Side-chain replacements in a minibinder against TsaB

The target is the TsaB subunit of bacterial N6-L-threonylcarbamoyladenine synthase.

Target sequence: MIEVLVITISNPLLIGIYKDKKLLKEIKLDGLTSDKLPMLFKDLLEEFEIKTIAYVNTPGSFMSIKIAYIFLKTICQIKKINFLAIDGFTFNQNSPIKALGKKYFINNNGVVKVDFLPNLSKIQDFELPKSIENIKFSQATLPIYNLPAV

Starting minibinder sequence: MKFDFYKFFMKTIKLLLKKKELDPELVKKLAKQFAKFAGDDKEEQKKMKEVNPEVLEEVFKNQ

Predicted complex (target, then binder):
Amino acid sequence: MIEVLVITISNPLLIGIYKDKKLLKEIKLDGLTSDKLPMLFKDLLEEFEIKTIAYVNTPGSFMSIKIAYIFLKTICQIKKINFLAIDGFTFNQNSPIKALGKKYFINNNGVVKVDFLPNLSKIQDFELPKSIENIKFSQATLPIYNLPAV
Amino acid sequence: MKFDFYKFFMKTIKLLLKKKELDPELVKKLAKQFAKFAGDDKEEQKKMKEVNPEVLEEVFKNQ
Repeated sequence: MIEVLVITISNPLLIGIYKDKKLLKEIKLDGLTSDKLPMLFKDLLEEFEIKTIAYVNTPGSFMSIKIAYIFLKTICQIKKINFLAIDGFTFNQNSPIKALGKKYFINNNGVVKVDFLPNLSKIQDFELPKSIENIKFSQATLPIYNLPAV
Repeated sequence: MKFDFYKFFMKTIKLLLKKKELDPELVKKLAKQFAKFAGDDKEEQKKMKEVNPEVLEEVFKNQ
């Protein structure tokens, strides 16, 4: 069973290919989501029989989330692939995520707020997990921005 | 300035999808979904909602 995890709120973009819930391949892409995802998935759909695609729908950049959502939803609808979502805090040890200007998204027990950070050393990089077996993805895939549009 | 969702829609359809996986009703449905993400740009929304026979013919002929 091949499952794909797509993180577009990081730089570089992180795409994990999982076989039987374990990380098989890690792909890092520098560039715009709109440029990189179509070319990547052209190759992935030819190489793998993908059963599930999960993406990060909150919080972060509005355009990269919008683009990832509409692109991945389209593929999943046409190819009959299960489409899921999850928050980005799952992949950076629940550390703050850069928002606009000098503000950050901060997750306190499921309540996300935007504030200045007094100590930037608490920010952790996004990483693909070695296993997705214990990760609970959501069927609610619409983007959740947590900020006014920009 | 603004992201061109129509161009991205056509790129997505032409690059990734085979002719047999698409039909006119599915293409219209997908175009409407892309139009929702055009926001308040009335010109772009009009383009997405007006997926015409020529666009459909091009999609199905080349895929």

All structures and binding effects described here are predicted by computation, and none has been measured in a laboratory.

The first mutant of the binder, F9L/L16I/L22T/F34L, ranks lower than the starting design, which remains the baseline, the best design so far. The binder adopts a different pose, in which L9 reaches target F71 and T74, and position 34 trades target I70 for T74. Positions 16 and 22 let go of target I75 and I78, respectively, and the new packing apparently does not make up for the old.

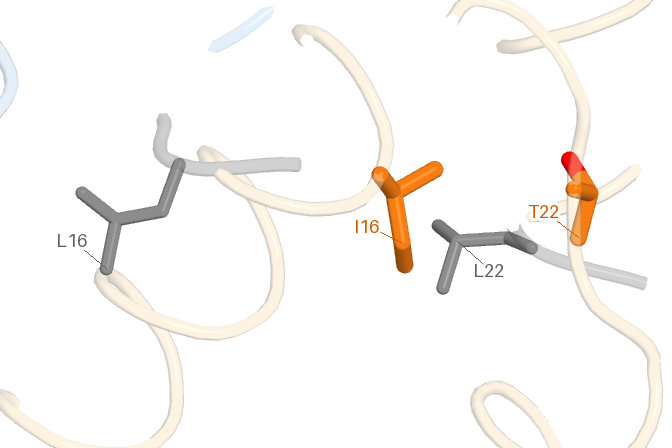
L16I and L22T, with the old binder laid onto the new pose, old side chains in gray and new ones in orange; target residues, blue in other close-ups, are too distant to be drawn. Dashes in these pictures mark polar contacts in a single prediction; the discussion ignores those that don't recur across predictions.

T12I/L17D/Q33N/N62Q is a large predicted loss. In the baseline, T12 rests against target F71, L17 lies on target I78, and Q33 hydrogen-bonds to target Q77, while N62 has no lasting contact. The mutant cannot be placed reliably on the target. A carboxylate beside the nonpolar target I78 is one plausible cause, though its effect is not isolated.

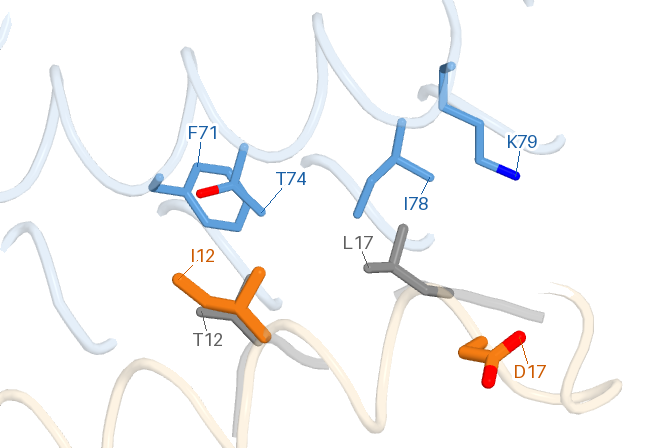
T12I and L17D with target F71, T74, I78 and K79.

L15K/L16V/L26A/Q33K is predicted to bind far worse, and its pose is uncertain. The original L15 covers target P38, M39 and K42, L16 meets target I75, and L26 grazes target I78. The replacements remove nonpolar surface, take away the glutamine that bonds to target Q77, and may set lysines against the like charges of target K42 and K73.

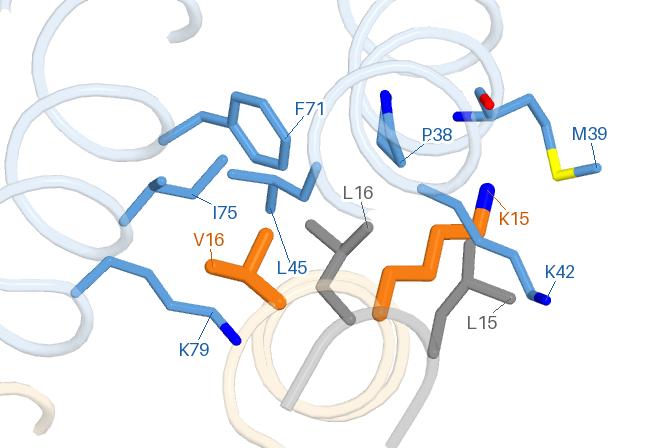
L16V and L15K laid onto the baseline pose, with target P38, M39, K42, L45 and I75.

The single replacement T12Y is computed to be strongly unfavorable. Threonine fits against target F71, whereas tyrosine leaves no dependable model of the complex. This site on the binder's first helix probably lacks room for a large ring.

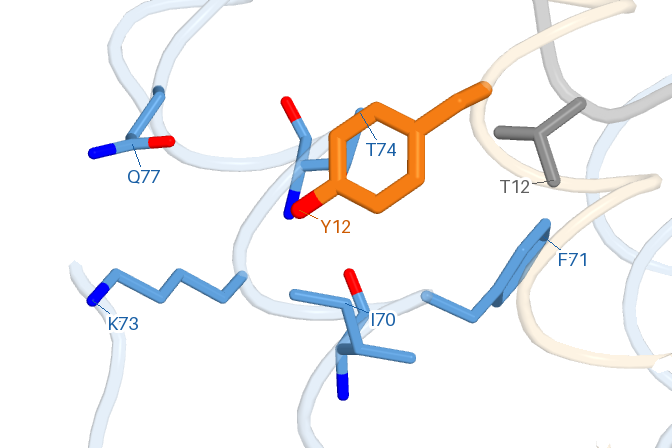
T12Y laid onto the baseline pose, with target I70, F71, K73, T74 and Q77.

By the score, F5I/Q33S/F37Y is inferior to the baseline. It alters F5, which lies on target M63, Q33, the partner of target Q77, and F37, which spans target K66, Y69 and I70. With the mutant's placement unresolved, the contacts cannot show which change matters.

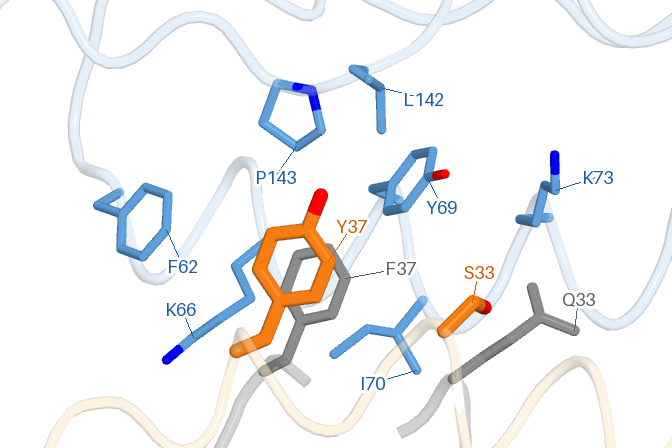
F37Y and Q33S with target F62, K66, Y69, I70 and K73.

A35S alone ranks far lower. A35, in the binder's second helix, has no persistent target contact, yet serine leaves the pose undefined. The contacts do not explain this, although serine is more polar and less helix-favoring than alanine and might disturb the binder's own fold.

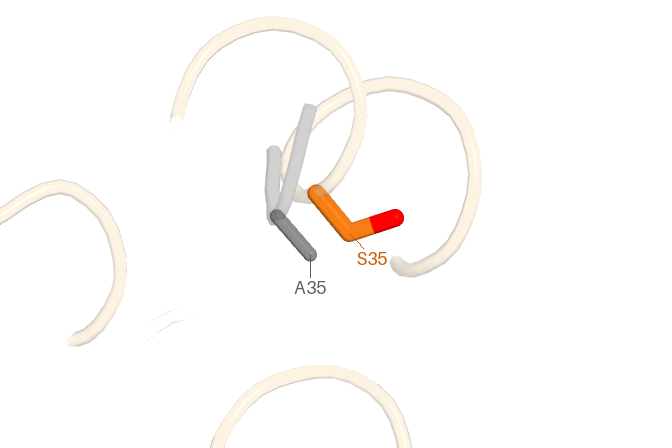
A35S, with no target residue near enough to be drawn.

A large predicted loss follows from L16I/D23N/V27I/A35S, which also lacks a credible pose. Of the residues replaced, only L16 steadily touches the target, at I75. Since A35S is damaging by itself, the result says little about the other replacements.

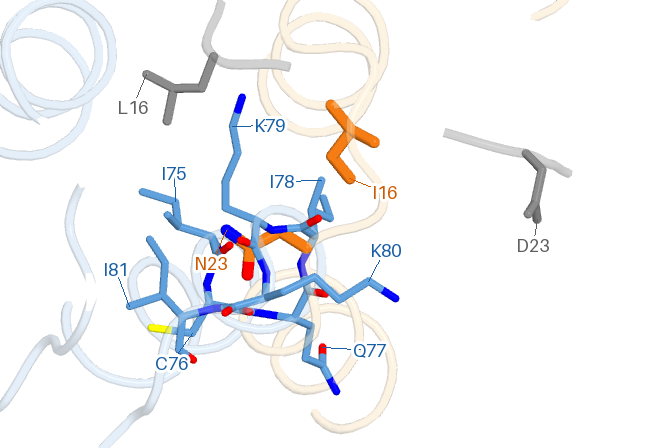
L16I and D23N laid onto the baseline pose, with target I75 through I81.

E21M/K29Y/F34N is computed to be highly unfavorable, and no trustworthy complex emerges. In the baseline, E21 forms a salt bridge with target K79, K29 brushes target Q77, and F34 sits on target I70. Methionine cannot keep the charge pair, and the small, polar asparagine seems a poor partner for isoleucine, so either change could contribute.

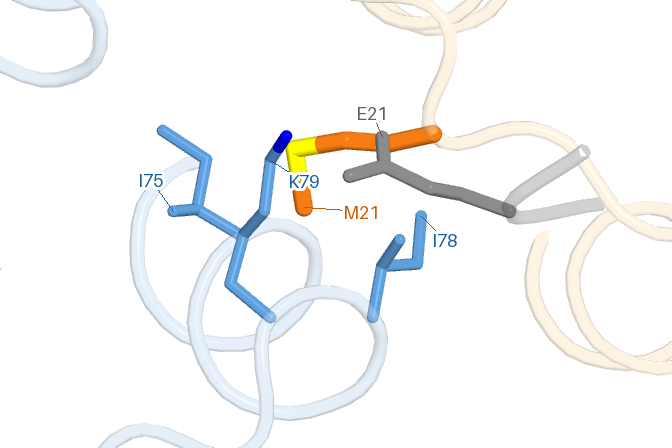
E21M laid onto the baseline pose, with target I75, I78 and K79.

The mutant L17I/E21D/L26Y/F34M is predicted to bind worse. I17 retains the contact with target I78, Y26 gains a hydrogen bond to the backbone of target Q77, and M34 touches target Y69 as well as I70, which binder F5 now also reaches. However, D21 loses the salt bridge to target K79, K11 leaves target P38, and Q33 no longer bonds to target Q77. The added contacts appear not to offset what is given up.

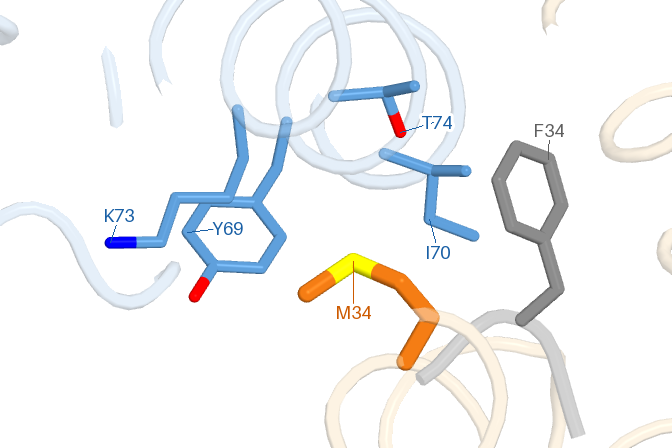
F34M with target Y69, I70, K73 and T74.

F3N/L17D/Q33H/F37Y is far inferior by the score and has no well-defined pose. The original F3, in the binder's N-terminal loop, nestles among target S34, M63 and I67, and L17 covers target I78. Making both polar plausibly weakens hydrophobic packing, although the changes facing target Q77 and Y69 may share the responsibility.

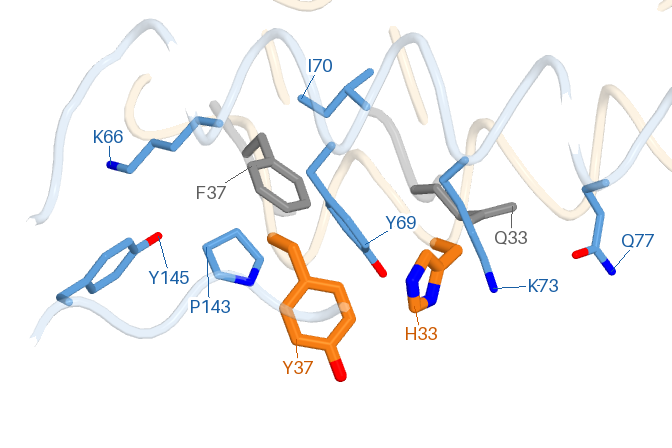
F37Y and Q33H with target K66, Y69, I70, K73 and Q77.

L16F, still made from the starting design, is a predicted gain and becomes the baseline. Where leucine meets only target I75, phenylalanine extends from the first helix to target L45, I75, I78 and K79. The gain belongs to this replacement alone, most likely because the larger ring fills a mainly nonpolar patch that leucine only partly covers.

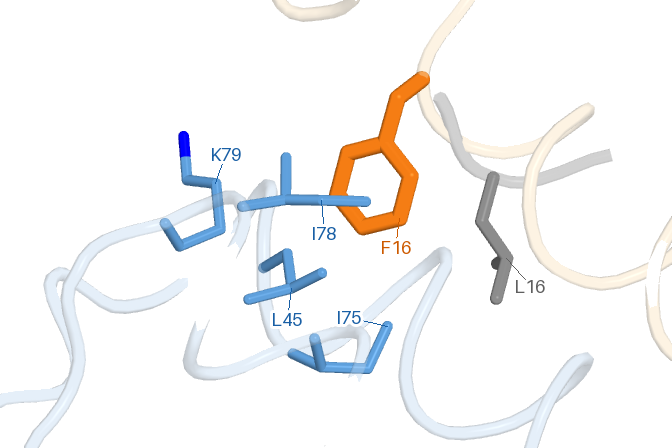
L16F with target L45, I75, I78 and K79, the old binder laid onto the new pose.

Against this baseline, L15F/F16D/E21D/F34Y ranks far lower, and its binding mode is unresolved. F16D puts a charge where the ring lay among aliphatic side chains, which is a likely cost. The contacts of L15 with target K42 and F71, E21 with target K79, and F34 with target I70 are at stake too.

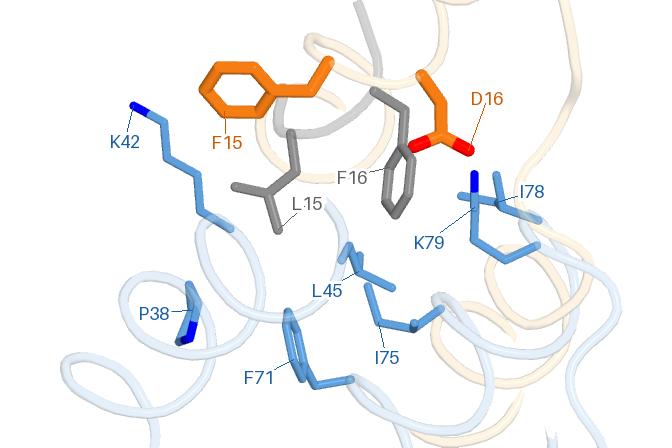
F16D and L15F laid onto the baseline pose, with target K42, L45, F71, I75, I78 and K79.

F5Y/L17I/F34W is predicted to bind better, and all three replacements join F16 in the baseline. W34 preserves the packing against target I70 and adds a hydrogen bond to target T74, which an indole NH can donate and phenylalanine cannot. Y5 only skims target M63 and K66, whereas F5 rested on that methionine, and position 17 has no stable contact in either model. W34 is thus the likeliest contributor, but no mutant tests it alone.

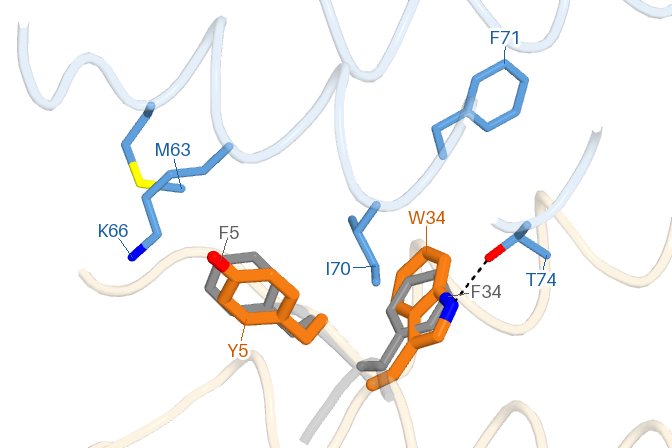
F34W and F5Y with target M63, K66, I70, F71 and T74.

With A31L the ranking is essentially unchanged, and the replacement is not kept. Neither alanine nor leucine at this second-helix position engages the target, and the extra bulk appears to be tolerated.

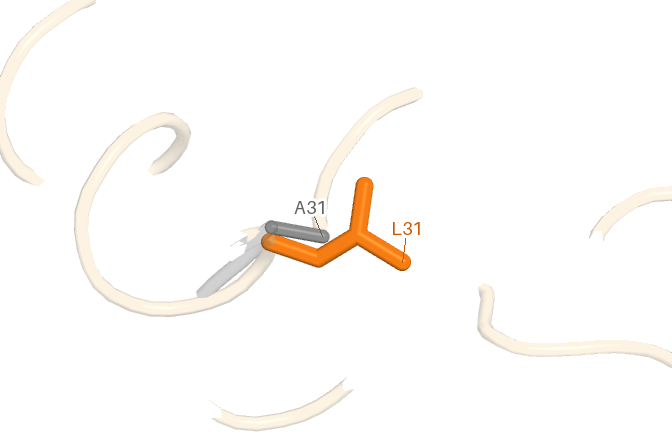
A31L, with no target residue within drawing distance.

Y5T/F8S/F16W/L22M brings a large predicted loss and no reliable placement. Serine removes the ring of F8, which lies among target S34, P38, I67 and F71, and tryptophan may be too large for the site of F16. These effects cannot be separated from the changes to Y5, near target M63, and L22, on target I78.

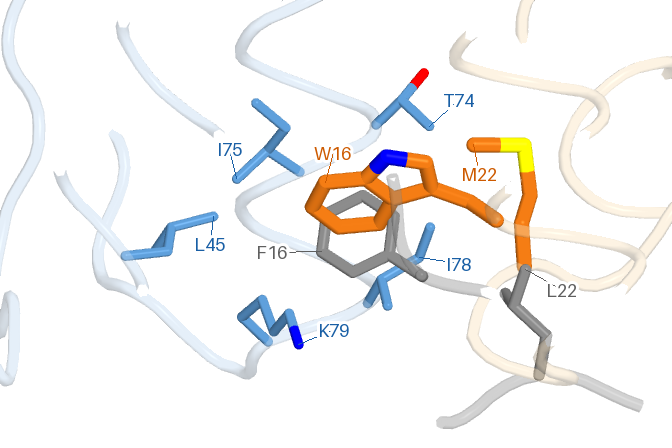
F16W and L22M with target L45, T74, I75, I78 and K79.

M10F/E21D/Q33N/Q63D is computed to be unfavorable. D21 gives up the salt bridge to target K79, and N33 keeps only a glancing contact with target Q77 in place of a hydrogen bond. Binder positions 10 and 63 stay clear of steady contact, so the uncompensated loss of polar interactions is the simplest reading.

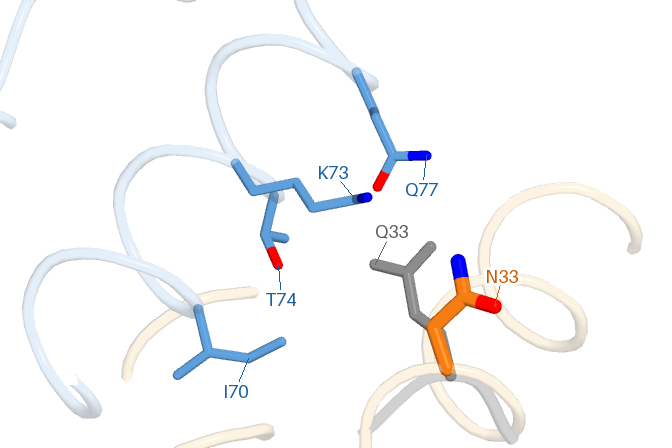
Q33N with target I70, K73, T74 and Q77.

D4N/E21D/Q33D/M48F is far superior by the score and is adopted whole as the baseline. The salt bridge to target K79 is again lost, but position 33 exchanges its hydrogen bond to target Q77 for a salt bridge with target K73. The first helix also resettles: L15 and F16 gain target P38 and F16 gains target F41, while T12 leaves target T74, L15 leaves target F71, and F16 leaves target I78. Positions 4 and 48 have no regular target partner before or after. The contrast with the similarly sized but neutral N33 suggests that the charge of D33 matters, though indirect effects of N4 or F48 cannot be excluded.

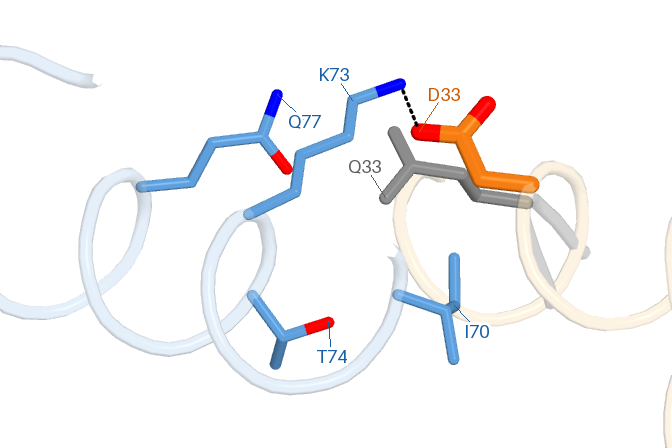
Q33D with target I70, K73, T74 and Q77.

Y5K ranks lower than this baseline and is not carried forward. The light contacts of tyrosine with target M63 and K66 disappear, while binder L26 settles onto target I78. Lysine may be repelled by target K66, and it offers less nonpolar surface than a ring.

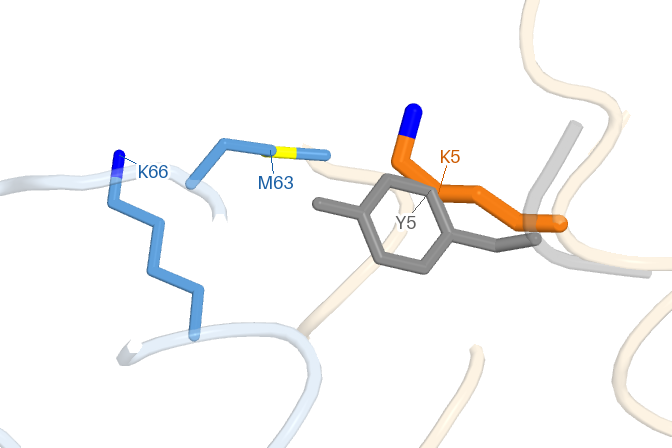
Y5K with target M63 and K66.

The best design overall carries D4N/F5Y/L16F/L17I/E21D/Q33D/F34W/M48F. It is predicted to bind far better than the starting design, and its interface is modelled with confidence.

Final sequence: MKFNYYKFFMKTIKLFIKKKDLDPELVKKLAKDWAKFAGDDKEEQKKFKEVNPEVLEEVFKNQ

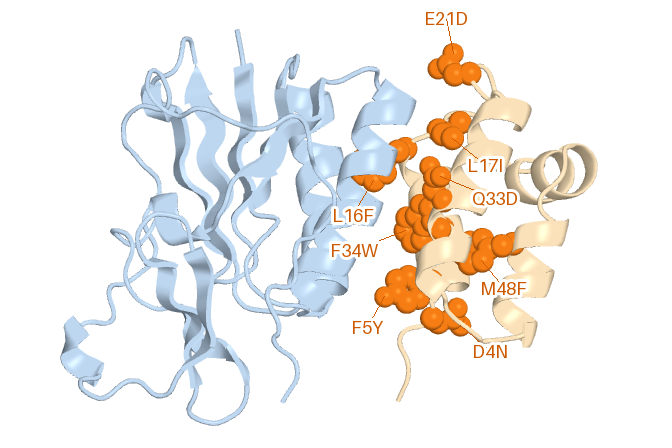
The whole final complex, with the target in pale blue, the binder in pale orange and the side chains that differ from the start as orange spheres.

The predictions favor a binder that lays a broad hydrophobic face on the target's helices. Aromatic F3 and F8 cover the region around target S34 and I67, L15 covers target P38, M39 and K42, and K11 adds packing on target P38. Phenylalanine at position 16 is the best-supported choice, since it improves the ranking by itself. In the final model it lies among target P38, F41, K42, L45, F71 and I75, with a backbone hydrogen bond to target K79. Aliphatic I17 and L30 meet target I78, and aromatic F37 spans target K66, Y69 and I70. On the second helix, the predictions also favor an acidic residue at 33 facing target K73 and a tryptophan at 34 that both packs against target I70 and bonds to target T74, although each arrives with other replacements.

In the binder, the predictions argue for keeping a compact threonine at 12 against target F71, an alanine at 35 and a ring at 5, since T12Y, A35S and Y5K are each unfavorable alone. With less certainty, because the evidence comes from combined replacements, they discourage polar or charged side chains at positions 3, 8, 15, 16 and 17, and a small polar one at 34. The salt bridge from position 21 to target K79 appears dispensable, at least in a design that pairs D33 with target K73.